# Reading a minibinder interface on a Gfo/Idh/MocA family protein

The surface covered by the binder combines an exposed strand edge, a greasy patch on a helix, and loops carrying charged side chains. It belongs to a Gfo/Idh/MocA family protein from Pseudomonadota, and the sequence shown may be just one domain of it.

Target: MTSDAVRIGVAGLGRAFMLMLPTFCADTRVRLVACAAPRAESRDAFEAEFGGTGYSDVEAMAADPEVEAIYVATPHQMHAEHVE

Starting binder, 93 residues: EEEEEEEEEEEEEGYFAIKVGNGWISMKYSDFKKFLKEAKSPKSLKEALKAYFSEAINQSGGGGNKERLEKAIDVAIDLRIKQLRKLMKLLLQ

This is the structural model for those sequences.
């Protein structure tokens, strides 16, 4: 009964994703089909939990024809660490 | 620490971007905030947001399956409203 669901890719698997996760799981109109995160362990965990395809960067996920929308969930802490 | 006085102290909430042709339409909080100030009711807020983002799709040439795009917009708006409602509930507790 999820063939009509909106296929969503998740960019970033940090706090913003975790806060939204219960809402995603409760809504049958949503199907998580991809993620983009720099660490393979994070992608592997996502795939184990939800299935779908893990990508090392958002551009690769954006090119995936299965992805209709992206939830952009980049953590603030990542920006602070690498701003310079 | 006042170098970035224009930076908002809001929660870092995720946002949705909808694929339209070769591009993306972002549904950021700033878009919702402007309509929150103008809305007379929750229903009118959703209708205004749907009209706003549907116009953005039309300007992009309606790339892809229009039925899927409209569904994606509708779902994304609902999810953002639920996200904001959950945040407000936490603040009131």
């Amino acid at each position: 009964m999820t063939s009509d669901a909106v296929r969503i890719g998740v960019a970033g698997l940090g706090r913003a994703f975790m806060l939204m996760l219960p809402t995603f799981c409760a809504d049958t109109r949503v199907r998580l089909v991809a993620c983009a995160a720099p660490r393979a362990e994070s992608r592997d965990a996502f795939e184990a939990e939800f299935g779908g395809t893990g990508y090392s960067d958002v551009e690769a996920m954006a090119a995936d024809p299965e992805v209709e929308a992206i939830y952009v969930a980049t953590p603030h802490q990542m920006h602070a660490e690498h701003v310079e | 620490e006042e170098e970035e006085e224009e930076e908002e102290e809001e929660e870092e909430e995720g946002y949705f971007a909808i694929k339209v042709g070769n591009g993306w339409i972002s549904m950021k909080y700033s878009d919702f905030k402007k309509f929150l100030k103008e809305a007379k009711s929750p229903k009118s807020l959703k209708e205004a947001l749907k009209a706003y983002f549907s116009e953005a799709i039309n300007q992009s040439g309606g790339g892809g399956n229009k039925e899927r795009l409209e569904k994606a917009i509708d779902v994304a708006i609902d999810l953002r409203i639920k996200q904001l409602r959950k945040l407000m509930k936490l603040l009131l507790q």

All structures here are models, and every verdict on binding is a prediction drawn from them, not a measurement. Mutations always belong to the binder, and each design is made from, and compared with, the best design so far.

## 1. L79Q

Problem: What does L79Q do in the binder's fourth helix?

Solution: It is computed to be strongly unfavorable. Leucine rests against the target's M20, F24 and D27, whereas glutamine yields no reliable model of the complex. A polar amide probably suits this largely greasy spot poorly.

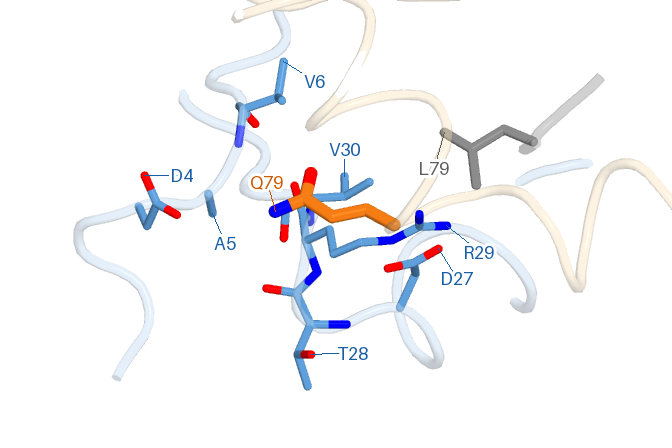
L79Q overlaid on the earlier pose near target V6, D27, R29 and V30, with the old side chain gray, the new one orange and target residues blue. Dashes in these pictures mark polar contacts in a single prediction; the discussion ignores those that don't recur across predictions.

## 2. F16Q+K82A

Problem: How does F16Q+K82A fare, spanning the first strand and fourth helix?

Solution: The pair is computed to be about neutral and is not kept. F16 gives up packing on target M20, F24 and Y71, while Q16 hydrogen-bonds to the backbone of target I70. A82 loses the lysine's salt bridge to target D27. The binder shifts, bringing its L79 and R80 against target Y71, which may offset the losses.

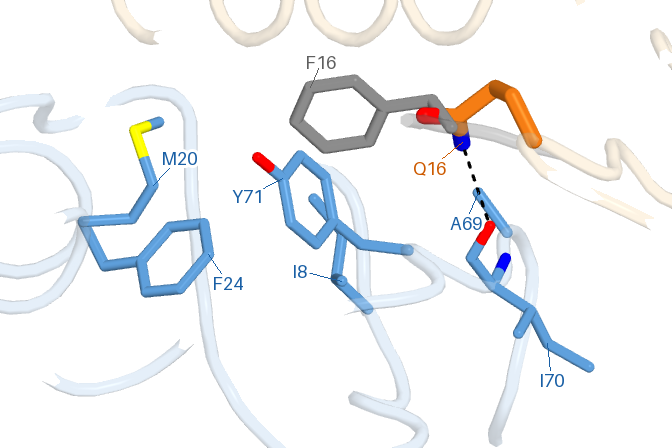
F16Q among target M20, F24, I70 and Y71.

## 3. E13F+A72K

Problem: What follows from E13F+A72K, in the first and fourth helices?

Solution: The result is computed to be highly unfavorable, and the binder cannot be placed with confidence. E13 only grazes target L19, but A72 sits against target V6. A long, charged lysine may not fit there, though neither mutation is tested alone.

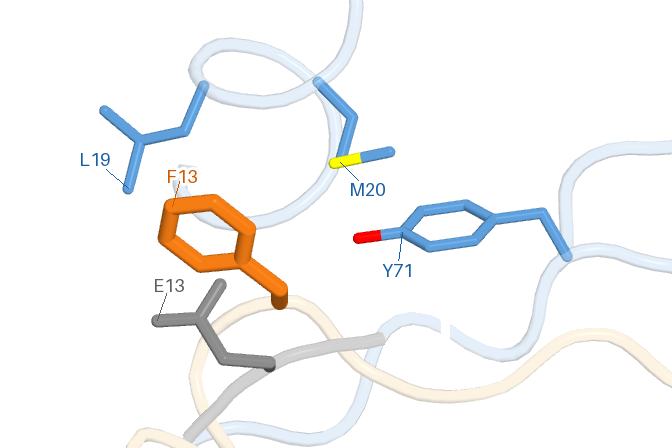
E13F near target L19, M20 and Y71.

## 4. I18V+K19E

Problem: Can the first strand take I18V+K19E?

Solution: This combination is computed to be very unfavorable. Binder K19 hydrogen-bonds to the backbone of target A62, D64, V67 and E68, and glutamate keeps none of this. Position 18 hardly meets the target either way. The pose moves, and binder F16 leaves target M20 and F24. Charge reversal is the likelier cause, since a glutamate side chain cannot donate hydrogen bonds to backbone carbonyls.

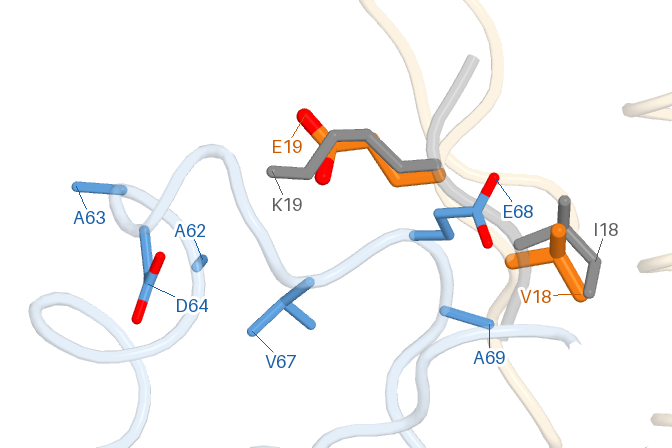
I18V+K19E beside target A62, D64, V67, E68 and A69.

## 5. D78P

Problem: What happens with D78P in the fourth helix?

Solution: Proline is computed to be strongly unfavorable, leaving no dependable pose. The aspartate lies against target R29 and forms a salt bridge with it. Proline removes that charge and lacks the backbone NH a helix uses, so it may harm both the contact and the fold.

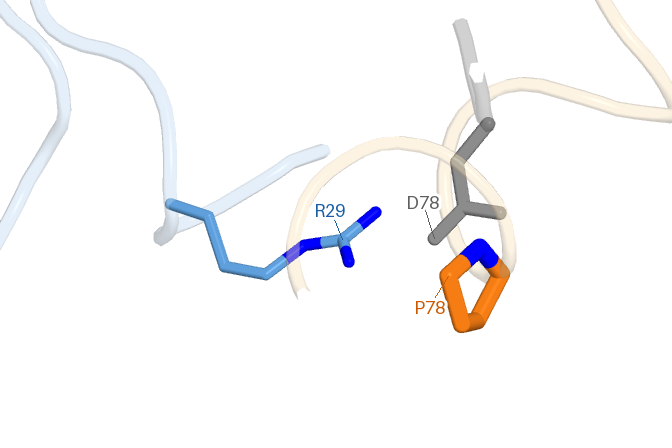
D78P overlaid on the earlier pose beside target R29.

## 6. R68A

Problem: How does the fourth helix respond to R68A?

Solution: The change is computed to be unfavorable by a wide margin. Arginine forms salt bridges with target D4 and E68 and hydrogen-bonds to the backbone of target D4 and A5. Alanine makes no lasting contact, and the binder shifts. The arginine seems to anchor this end, despite the nearby positive charge of target R7.

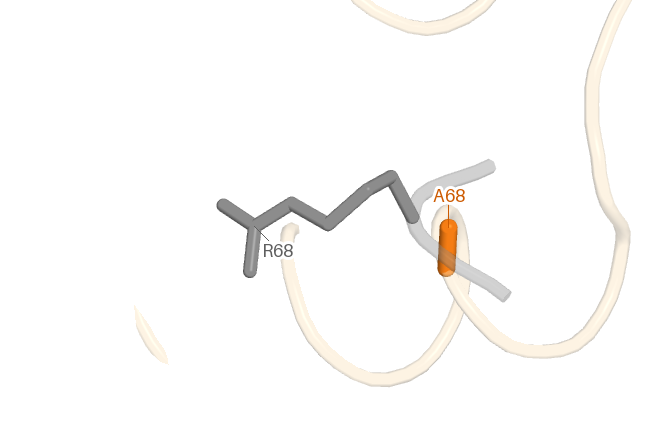
R68A with the old binder overlaid on the new pose and no target residue close enough to draw.

## 7. G14S

Problem: What does G14S do in the loop before the first strand?

Solution: It is computed to be favorable, giving a new best design so far. Glycine offers a backbone hydrogen bond to target Y71, while serine packs against that residue. The binder's first helix also engages: E3 and E6 reach target R15, and E7 meets target L19. Serine may steady the loop and so help position the helix.

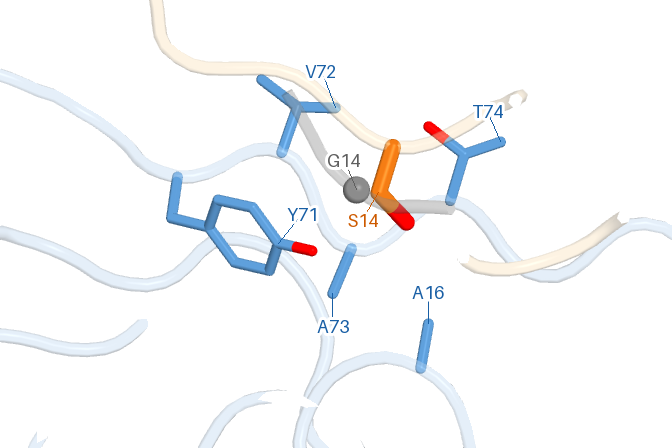
G14S near target A16, Y71, V72, A73 and T74.

## 8. E13K+R68M

Problem: With S14 in place, how does E13K+R68M fare in the first and fourth helices?

Solution: The pair is computed to be highly unfavorable, with no trustworthy pose. E13 merely brushes target T74, H76 and H79. Methionine cannot reproduce the arginine's salt bridge to target E68 or its hydrogen bonds to target D4 and A5. This echoes R68A, although E13K may contribute.

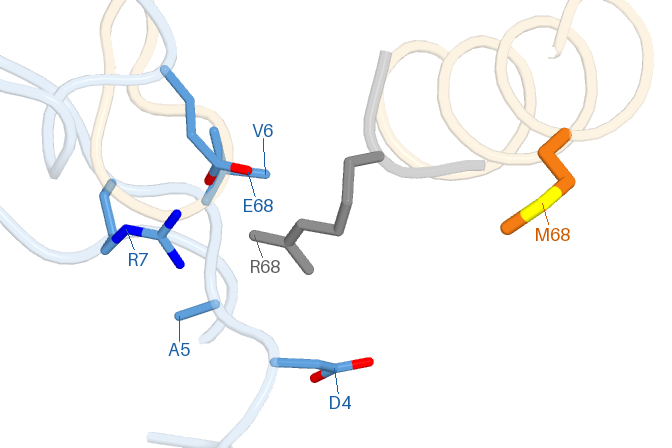
R68M overlaid on the earlier pose near target D4, A5, R7 and E68.

## 9. L87R

Problem: What comes of L87R in the fifth helix?

Solution: It is computed to make little difference, so leucine stays. Neither side chain holds a steady contact with the target, which probably explains the tolerance. Binder E3 and E10 lose contacts with target R15 and H76, respectively, at no evident cost.

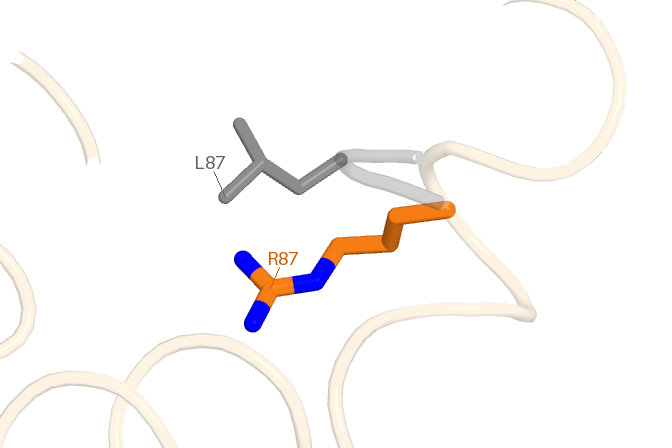
L87R with the old binder overlaid on the new pose and no target residue within drawing range.

## 10. F16V

Problem: How does F16V play out in the first strand?

Solution: Valine is computed to be very unfavorable, and the complex no longer has a convincing pose. Phenylalanine spans target I8, M20, F24 and Y71. Valine is probably too short to bridge them, and its side chain cannot make the hydrogen bond seen with glutamine in design 2.

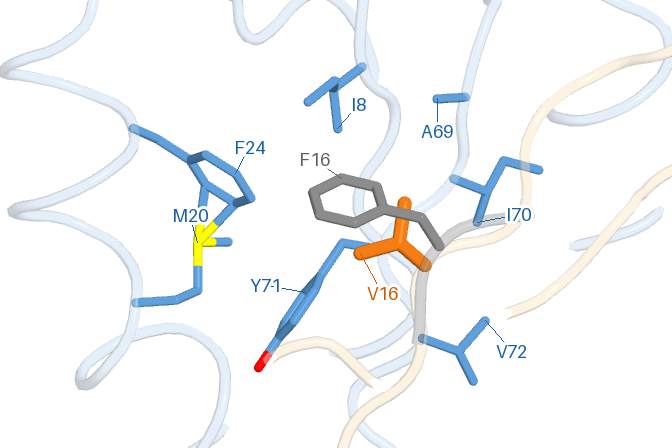
F16V among target I8, M20, F24 and Y71.

## 11. F16W+R80F

Problem: What about F16W+R80F, in the first strand and fourth helix?

Solution: Together they are computed to be unfavorable. Tryptophan keeps target I8, F24 and Y71 and adds A69 and I70, but loses M20. R80 skims target Y71, while F80 finds no steady partner. The first helix also loses contacts with target R15 and L19, so the larger ring may be changing how the binder sits.

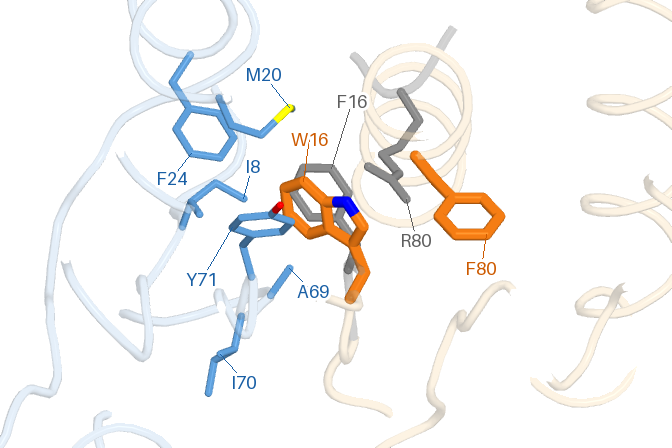
F16W+R80F near target I8, M20, F24, A69, I70 and Y71.

## 12. E13S+F16Y

Problem: Where does E13S+F16Y lead, in the first helix and first strand?

Solution: This design is computed to be unfavorable. Position 13 stays marginal, but tyrosine loses the phenylalanine's packing and only grazes target I70. Its hydroxyl may be hard to bury in the greasy pocket. New contacts from binder K86 and L87 to target L19 apparently do not compensate.

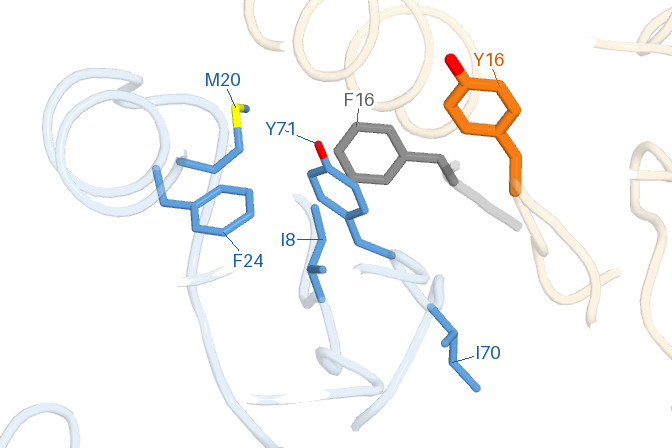
F16Y near target I8, M20, F24, I70 and Y71.

## 13. F16I+R68Y

Problem: What is the effect of F16I+R68Y across the first strand and fourth helix?

Solution: The effect is computed to be strongly unfavorable. Of the phenylalanine's partners, isoleucine retains only target Y71. Tyrosine scarcely reaches target E68 and loses the arginine's polar contacts, and the pose shifts. Both positions have proved sensitive alone, so either could be responsible.

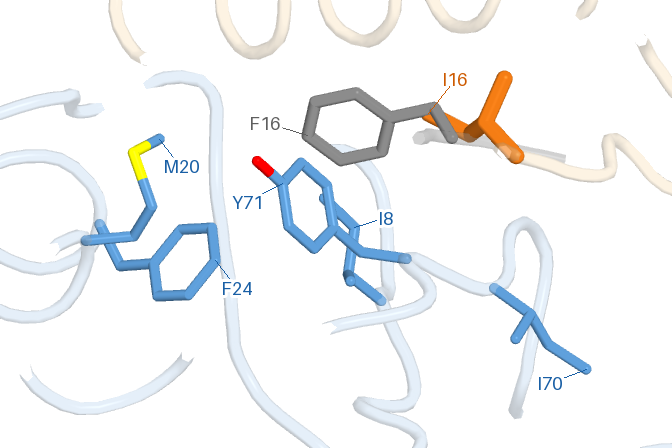
F16I near target I8, M20, F24, I70 and Y71.

## 14. Y15W+K82M

Problem: How do the first strand and fourth helix handle Y15W+K82M?

Solution: The mutations are computed to be unfavorable together. Tryptophan preserves the backbone hydrogen bond and packing with target V72 and also reaches target V83. Methionine trades the salt bridge to target D27 for packing on target T23. Binder E3 and E6 let go of target R15. Lost polar contacts may outweigh the added packing, but the two mutations cannot be separated.

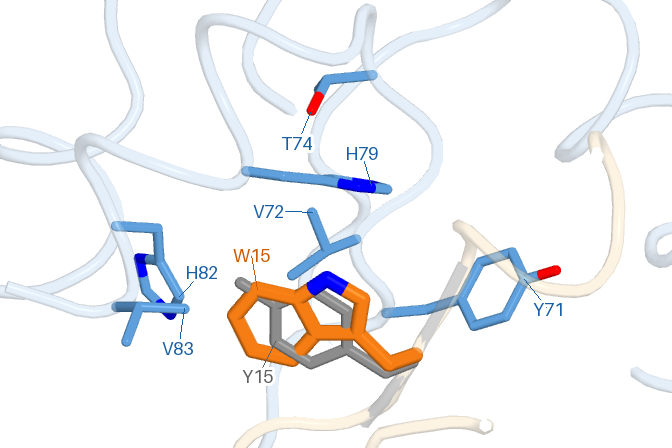
Y15W near target Y71, V72, T74 and V83.

## 15. E11R+A17L

Problem: What does E11R+A17L bring to the first helix and first strand?

Solution: The pair is computed to be favorable, and both mutations join the best design so far. Leucine keeps the backbone hydrogen bond to target I70 and adds packing on target V72. Position 11 barely meets target L19 before or after. Binder S14 gains a hydrogen bond to target Y71, while binder E3 and E10 lose polar contacts with target R15. Covering the valine is a plausible source of the gain, though A17L is never tested alone.

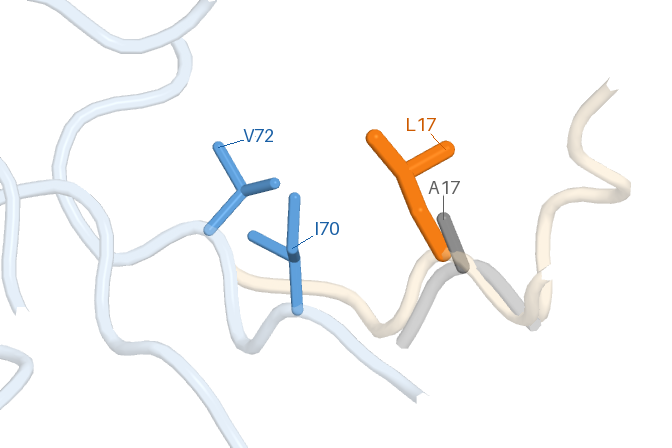
A17L beside target I70 and V72.

## 16. E12N+F16M

Problem: On this background, how does E12N+F16M fare in the first helix and first strand?

Solution: It is computed to be highly unfavorable. Position 12 has no steady contact in either form. Methionine lies on target I70 and Y71 but misses I8, M20 and F24. The binder moves and loses salt bridges to target R15 and D4. A flexible hydrophobic chain seems a poor stand-in for the ring.

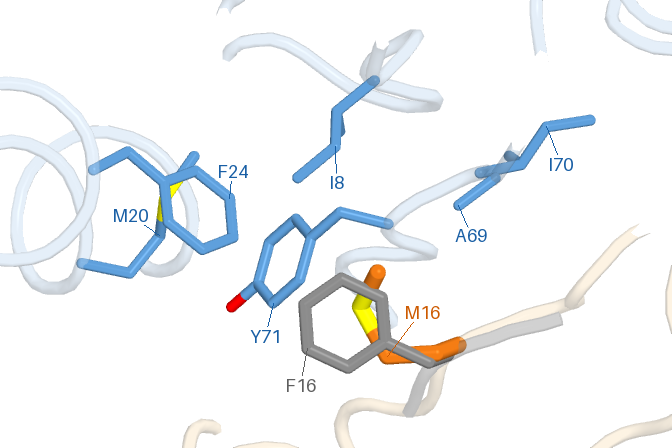
F16M among target I8, M20, F24, I70 and Y71.

## 17. Y15S

Problem: What does Y15S mean for the first strand?

Solution: Serine is computed to be very unfavorable. The backbone hydrogen bond to target V72 survives, but the ring's packing on target V72 and P75 disappears, and binder F16 loses target I8. Strand pairing evidently benefits from side-chain cover here.

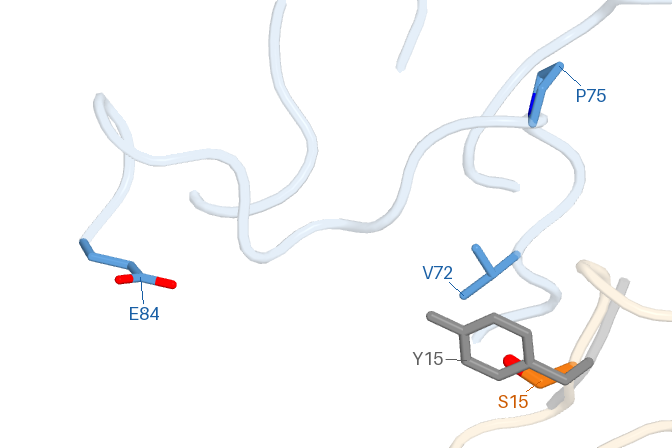
Y15S near target V72, P75 and E84.

## 18. Q83E+L87R

Problem: What results from Q83E+L87R in the fourth and fifth helices?

Solution: The outcome is computed to be strongly unfavorable, with no reliable placement of the binder. Q83 rests on target M20, while L87 has no steady partner. Since L87R alone is neutral on an earlier background, suspicion falls on Q83E, which would put a charge against a hydrophobic side chain.

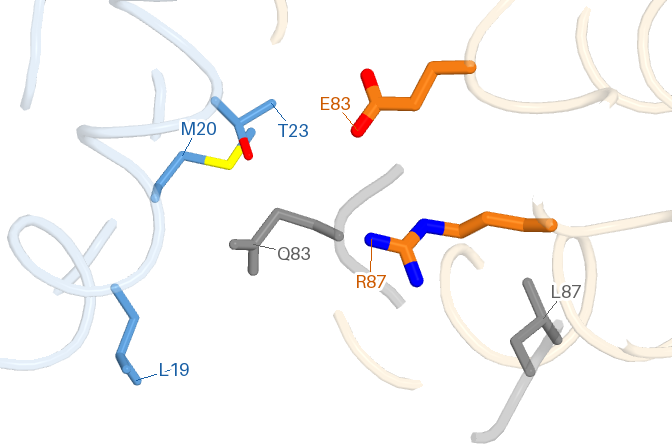
Q83E+L87R overlaid on the earlier pose near target L19, M20 and T23.

## 19. E10F+R11Y

Problem: How does E10F+R11Y affect the first helix?

Solution: The pair is computed to be unfavorable. E10 lies against target R15, whereas F10 covers target R15, A16 and L19. Y11 packs on target L19, which R11 only brushes. Binder F16 loses target I8, but the contacts do not clearly explain why the extra packing fails to help.

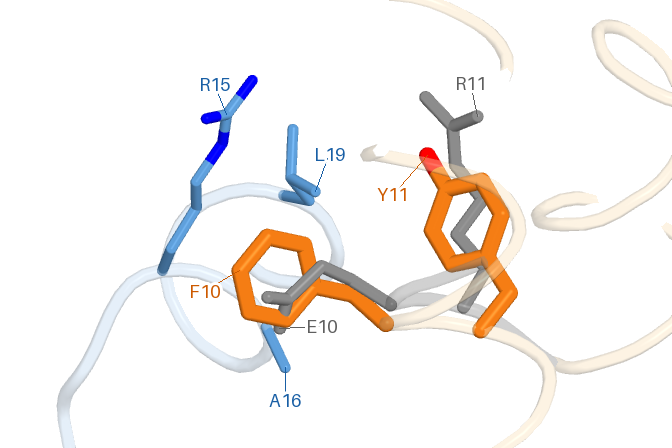
E10F+R11Y beside target R15, A16 and L19.

## What this target wants

The best design overall is design 15, carrying E11R+G14S+A17L. It has a confidently modeled interface and is predicted to be far more favorable than the start.

Final binder: EEEEEEEEEEREESYFLIKVGNGWISMKYSDFKKFLKEAKSPKSLKEALKAYFSEAINQSGGGGNKERLEKAIDVAIDLRIKQLRKLMKLLLQ

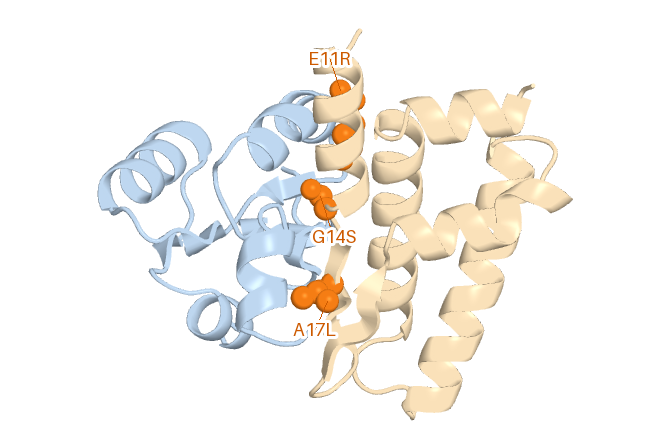
The whole final complex, with the target pale blue, the binder pale orange and side chains that differ from the start as orange spheres.

The predictions favor a binder strand paired with the target's E68 to V72 edge and covered by well-fitted side chains. That means binder Y15 over target V72 and P75, L17 on target V72, and F16 among target I8, M20, F24 and Y71. Binder S14 meets target Y71, and lysine is preferred at binder position 19, near the target's E68.

Along the fourth helix, they favor binder R68 facing target D4 and E68, D78 paired with target R29, hydrophobic L79 against target F24, and uncharged Q83 on target M20. In the first helix, binder E6 and E7 complement target R15.

The models argue against removing the arginine at binder position 68, putting proline at 78, making 79 polar or shrinking 15. Less certainly, they disfavor lysine at 72 and glutamate at 19 or 83. No replacement for binder F16 brings a predicted gain, and only glutamine, alongside K82A and in a shifted pose, breaks even. Added bulk is no guarantee either, since every design that introduces a new aromatic side chain is computed to be unfavorable.